# Reading the interface between a minibinder and an acyl carrier protein

The starting design is a 91-residue helical minibinder that sits against a Streptomyces acyl carrier protein, mainly through its first and fifth helices. Every structure and outcome here is predicted; none is measured.

Target sequence: MFDEMRSQMSQTPGTENGADRIPELWAEVLGAGSDPNLGFLENGGDSFRALTLSTRIHEETGVEIDFLDILESENVHALRDLLRSAADSS

Starting design: MSDELARRIAERQLERLRALQPESVYEAMVEVYFAVLTSDDEEEIAREALRLPGGVFPGDLEDIREFIRSGQLRLFIGVVRRQAARALAAQ

Predicted structure:
Amino acid sequence: MFDEMRSQMSQTPGTENGADRIPELWAEVLGAGSDPNLGFLENGGDSFRALTLSTRIHEETGVEIDFLDILESENVHALRDLLRSAADSS
Amino acid sequence: MSDELARRIAERQLERLRALQPESVYEAMVEVYFAVLTSDDEEEIAREALRLPGGVFPGDLEDIREFIRSGQLRLFIGVVRRQAARALAAQ
Repeated sequence: MFDEMRSQMSQTPGTENGADRIPELWAEVLGAGSDPNLGFLENGGDSFRALTLSTRIHEETGVEIDFLDILESENVHALRDLLRSAADSS
Repeated sequence: MSDELARRIAERQLERLRALQPESVYEAMVEVYFAVLTSDDEEEIAREALRLPGGVFPGDLEDIREFIRSGQLRLFIGVVRRQAARALAAQ
């Protein structure tokens, strides 16, 4: 019954490997008042918050996103696209 | 890996950060990467991560304990070490 941990990830297939979780994780790290149309840095992000978001994404989806790419993200949709692209390449 | 090589790798992997964050943040992140590449002591690595700016440091010890307890630090350590291995293979 080693399926429980893998089943949770398998049985909650968000659109394209959990990309639907990105807006929630972004808001968790940057704060509920964050603007999804502004970049990570423009929303007050910093290196620790980017590391936290990177590890949360990895923990939930298994996909490794470089925290530097998160810091450069122009908006939440750009990060969702980055996750989708990284998941397809794996 | 030698200390000198580890520092050179850390600096290379973090060079983009210099355009995105203050120099003091870059220097702190280099020390965190260096600690990951040269130390097996997770507490030492966690202490270096505490030096990163972000409004949760210093003195927010429960956030660091949760980062460790949740396994997030271990995931981060793995990522940094895999990045370094790729950089070495590309030389």

Binder helix 1 lies on the target's hydrophobic F67, L68 and L71, while helix 2 reaches target L51 and F67. Helices 3 and 4 meet target F48, and helix 5 runs past target L51, T55, R56, E59 and E64. Both chains have an F67, so watch which is meant. Each mutant is built on, and compared with, the best design so far, called the working design. All replacements are in the binder.

## 1. F76L+R82H

Binder F76 rests on target L51, and binder R82 forms a salt bridge with target E64. Our model estimates that F76L+R82H diminishes binding. The leucine still meets L51, while the histidine hydrogen-bonds to E64. Losing the charge pair may matter, but the two effects cannot be separated.

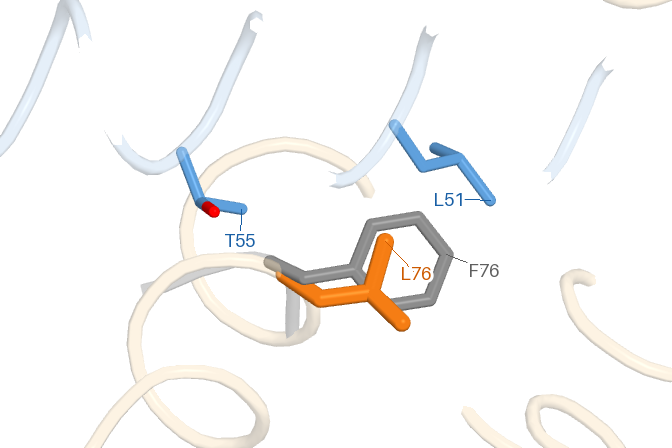
F76L beside target L51 and T55, with the old side chain gray, the new one orange and target residues blue. Dashes in these pictures mark polar contacts in a single prediction; a bond that most other predictions lack is treated as absent in the text.

## 2. F67T

Binder F67 lies against target F48. With F67T, the binder is predicted to grip the target worse. Threonine makes no lasting contact, probably because it is too short to stand in for the ring. Elsewhere, binder V79 leaves target E64, and binder R16 gains a salt bridge with target D66.

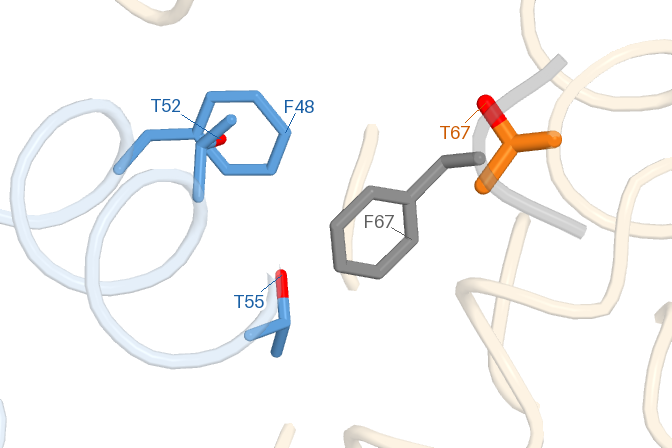
Binder F67T with target F48, T52 and T55.

## 3. Q21M+A87E

The binder's loop residue Q21 hydrogen-bonds to target S47, while its A87, in helix 5, has no regular partner. The Q21M+A87E mutant is expected to bind far less avidly than the working design. It cannot be placed reliably on the target. Methionine lacks glutamine's hydrogen-bonding amide, a plausible cause, though A87E may contribute.

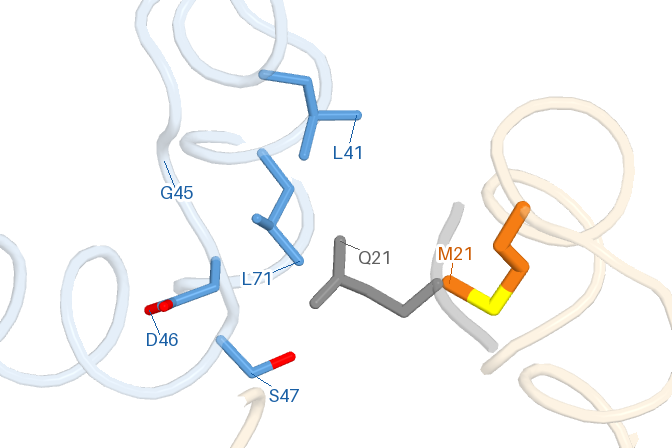
Q21M among target L41, G45, D46, S47 and L71.

## 4. Y33G

Y33, in binder helix 2, presses against target F67. Our model estimates that Y33G greatly diminishes binding. No trustworthy bound arrangement emerges. Glycine removes the aromatic surface and may also destabilize the helix.

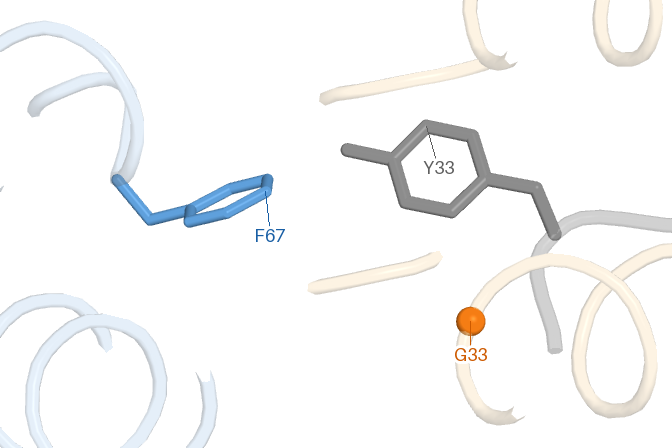
Y33G near target F67, with the mutant laid onto the earlier design's pose.

## 5. D60Q+V79Q

Binder D60, in a loop, makes no consistent contact, and binder V79 leans on target E64. With D60Q+V79Q, the predicted grip improves, and this becomes the working design. Binder Q79 stays against E64 and adds hydrogen bonds to target S54 and H58, while binder Q60 grazes target D46 and F48. The new bonds may help, as may removing a negative charge near D46; neither replacement is tested alone.

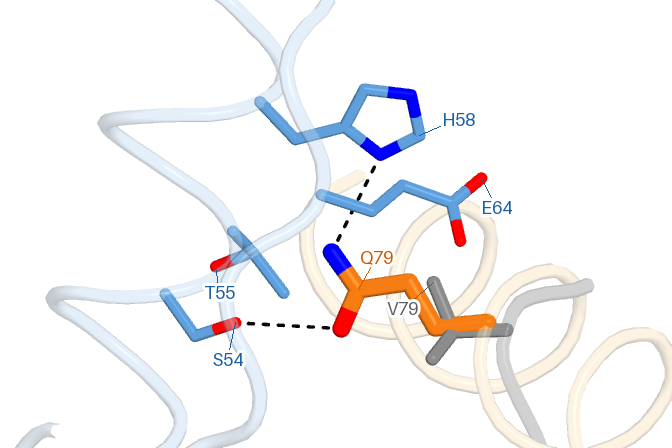
V79Q with target S54, T55, H58 and E64.

## 6. D63L+F76L

D63, in binder helix 4, brushes target F48, and binder F76 contacts target L51. With D63L+F76L, the binder is expected to bind much less avidly than the working design. The leucines settle against F48 and L51 respectively, but binder Q79 loses its hydrogen bond to target H58. These contacts do not readily explain so large a drop.

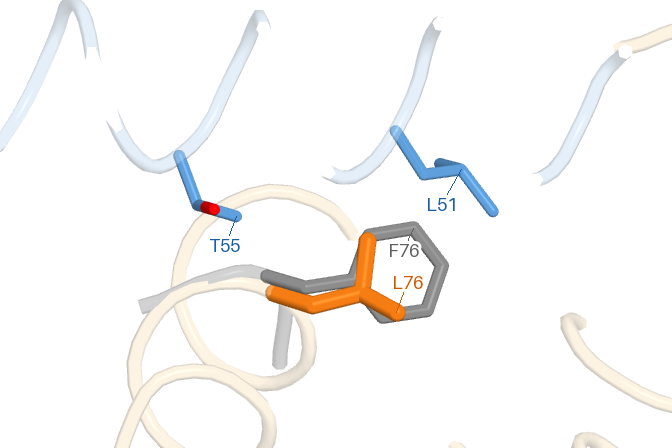
F76L next to target L51 and T55.

## 7. F76T+Q83N

In binder helix 5, F76 sits on target L51 and Q83 just reaches target D66. Our model estimates that F76T+Q83N weakens binding. Threonine only skims target L51 and T55, and asparagine finds no steady partner. Binder Q79 loses both hydrogen bonds and binder Q72 leaves target R56, suggesting that the helix sits less snugly.

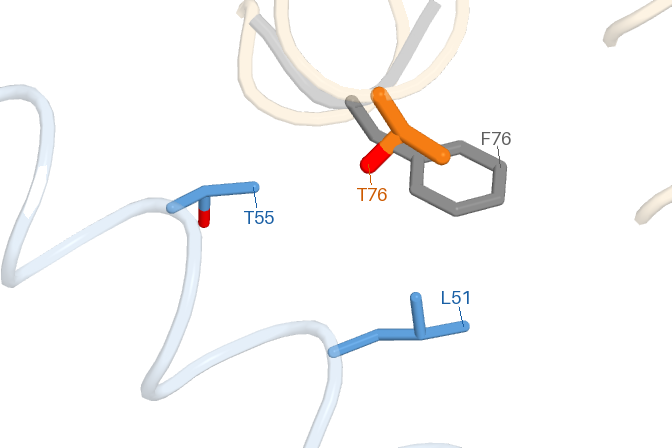
F76T with target L51 and T55.

## 8. D63N+F67H

Binder D63 lightly touches target F48, and binder F67 now covers target F48 and T55. With D63N+F67H, the modelled grip is worse. Neither new residue holds a contact, and binder L75 parts from target T55. As with threonine, a more polar residue at binder position 67 may suit this patch poorly, although D63N could share responsibility.

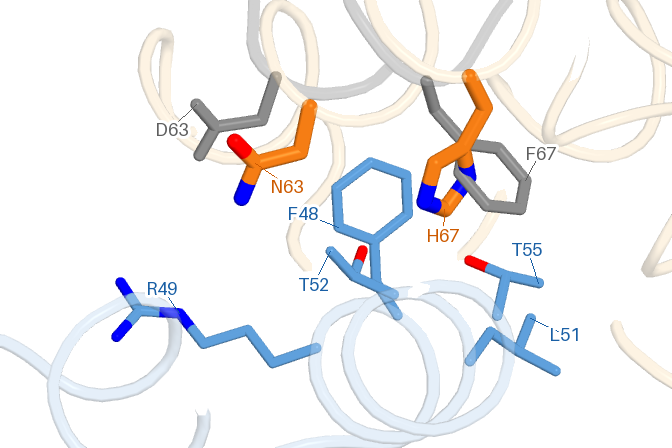
Binder F67H and D63N with target F48, R49, L51, T52 and T55.

## 9. L14D+F67I

L14, in binder helix 1, meets target F67, while the binder's own F67 meets target F48 and T55. The L14D+F67I mutant is predicted to bind far less avidly than the working design. Its placement on the target is uncertain. Putting a charge against one hydrophobic patch while removing a ring from another may disrupt both.

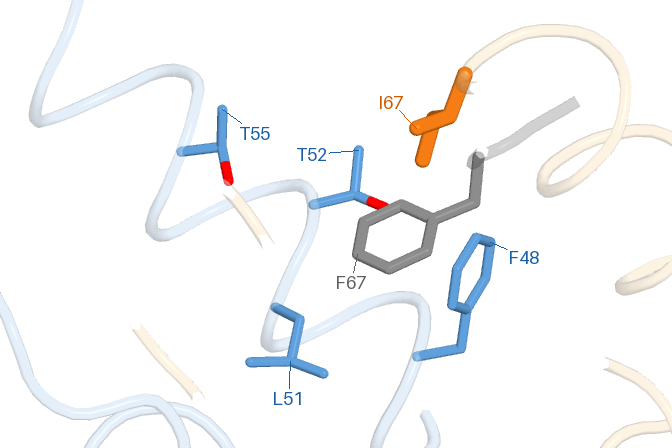
Binder F67I with target F48, L51, T52 and T55.

## 10. Q21Y

Binder Q21, the hydrogen-bond partner of target S47, changes alone here. Our model estimates that Q21Y sharply reduces binding. It finds no dependable pose. Together with the mutant containing Q21M, this suggests that the site favors a slender polar amide over a more hydrophobic side chain.

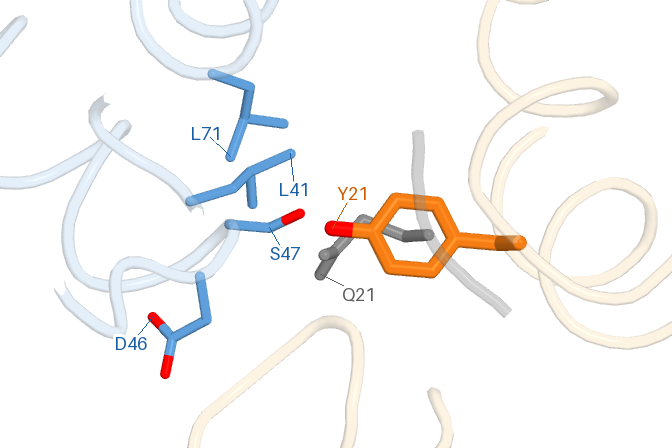
Q21Y among target L41, D46, S47 and L71.

## 11. L75Q

L75, in binder helix 5, lies across target T55 and E59. With L75Q, the binder is predicted to grip less well. Glutamine only brushes target T55 and H58, and binder Q79 loses its bond to H58. Leucine probably fits the nonpolar parts of T55 and E59 better, steadying the helix.

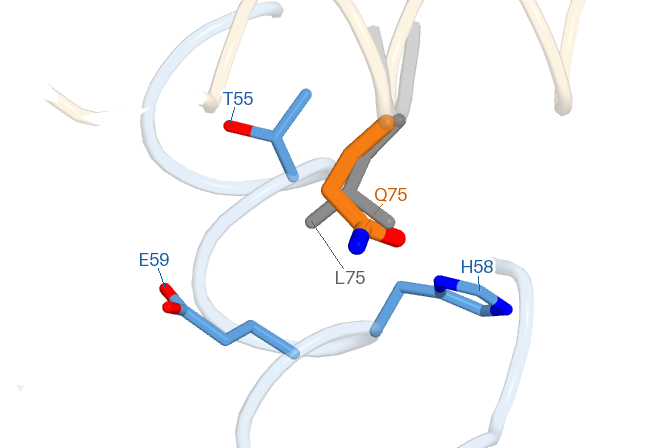
L75Q with target T55, H58 and E59.

## 12. P53M

P53, in binder helix 3, has no sustained contact with the target. The P53M mutant is expected to bind more avidly than the working design, and takes its place. Methionine only grazes target F48 and L51. However, binder L20 gains target L41 and binder F57 gains target D46 and S47, while binder M29 loses target F67. The benefit may be indirect, with the removal of proline letting the backbone settle differently.

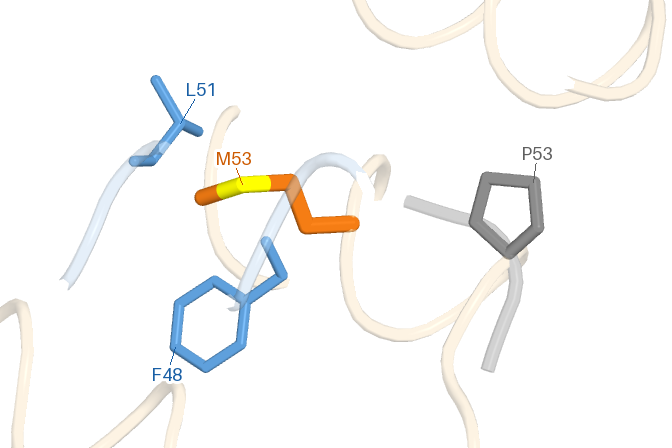
P53M near target F48 and L51, with the old binder laid onto the new pose.

## 13. R16K

R16, in binder helix 1, rests on target L68 and forms salt bridges with target D69 and E72. Our model estimates that R16K leaves binding about the same, so the working design keeps arginine. Lysine retains the L68 contact and the E72 bridge, suggesting that the D69 bridge is dispensable.

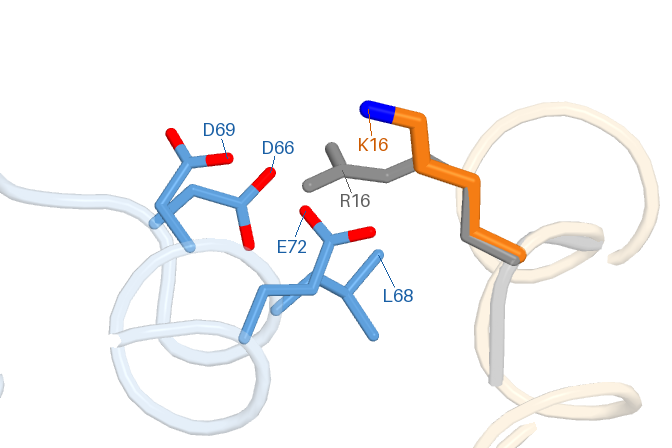
R16K with target D66, L68, D69 and E72.

## 14. L17I+L20W

Binder L17 touches target F67 and L68, and binder L20 touches target L41, L71 and E72. With L17I+L20W, the predicted grip is about the same, and the pair is not carried forward. Isoleucine keeps both partners. Tryptophan loses L71 but adds a hydrogen bond to E72, while binder Q21 picks up L71. These exchanges may balance out.

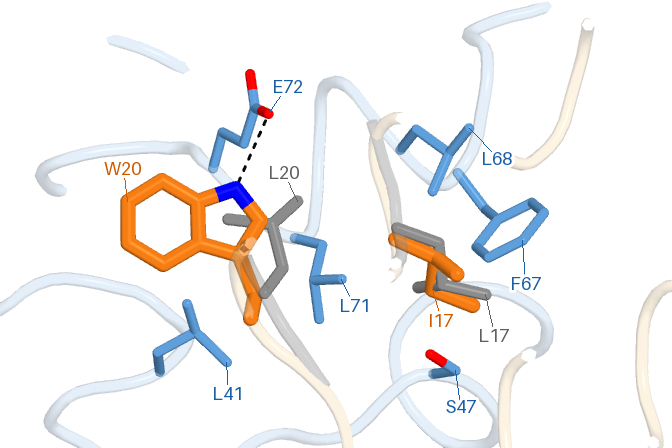
L20W and L17I with target L41, S47, F67, L68, L71 and E72.

## 15. F76V

Binder F76, against target L51, is now replaced alone. The F76V mutant is expected to bind about as avidly as the working design, which stays unchanged. Valine still reaches L51, so a ring seems unnecessary here. The earlier losses involving this position may reflect the accompanying replacements, the particular side chains or the different backgrounds.

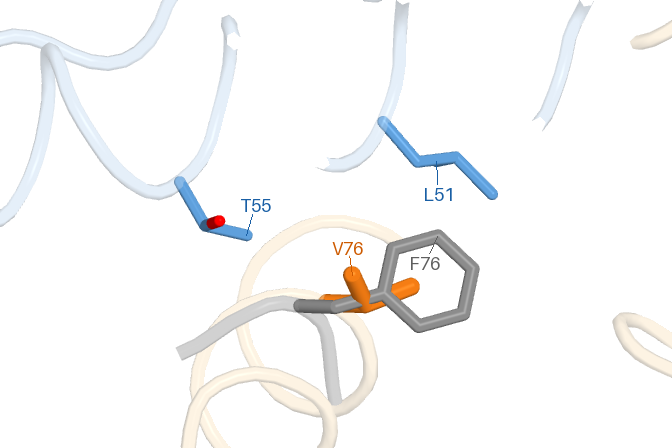
F76V beside target L51 and T55.

## 16. L14R

Binder L14 nestles against target F67. Our model estimates that L14R greatly diminishes binding. Arginine makes no stable contact, and binder L17 and Y33 also lose target F67. A charge here probably breaks up the hydrophobic cluster, which fits the mutant containing L14D too.

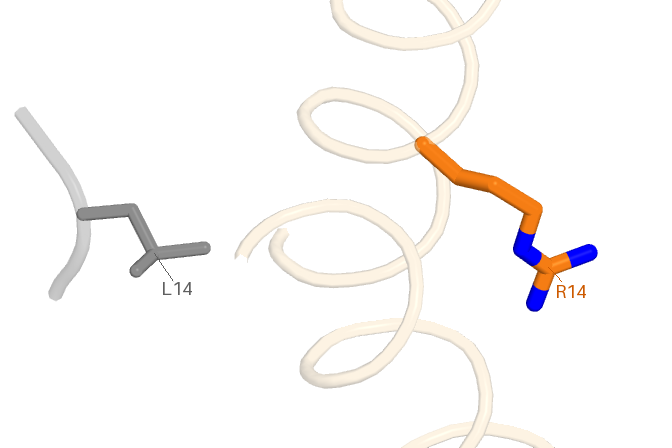
L14R, with the old binder laid onto the new pose and no target residue close enough to draw.

## What this target wants

The best design overall is mutant 12, carrying P53M+D60Q+V79Q. It is predicted to bind far better than the start, with a confidently modelled interface.

Final design: MSDELARRIAERQLERLRALQPESVYEAMVEVYFAVLTSDDEEEIAREALRLMGGVFPGQLEDIREFIRSGQLRLFIGQVRRQAARALAAQ

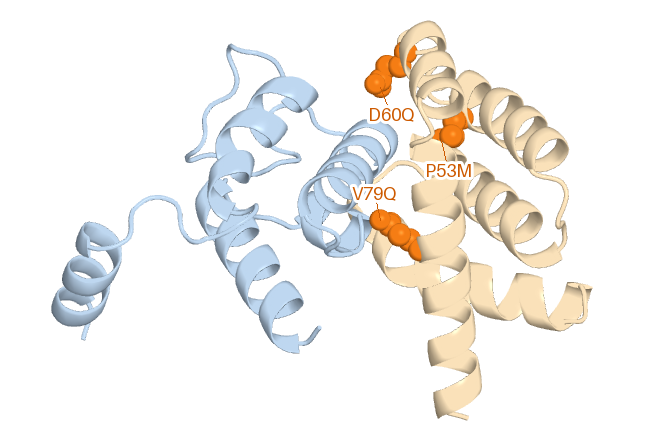
The final complex, with the target pale blue, the binder pale orange and side chains that differ from the start as orange spheres.

The predictions favor hydrophobic cover for two target phenylalanines: binder L14, L17 and Y33 around target F67, and the binder's F67 ring on target F48. They also favor leucine at binder position 75, and methionine over proline at 53.

Around these patches, they favor well-placed polar groups. In the final model, binder Q21 hydrogen-bonds to target S47, binder Q60 to target D46 and R49, and binder Q79 to target S54 and H58. Binder R16 and R82 pair with the target's acidic residues.

The binder appears to tolerate lysine at 16, valine at 76, and isoleucine at 17 together with tryptophan at 20. The predictions argue against a charge at 14, glycine at 33, smaller polar residues at 67, glutamine at 75, and hydrophobic or aromatic replacements for Q21.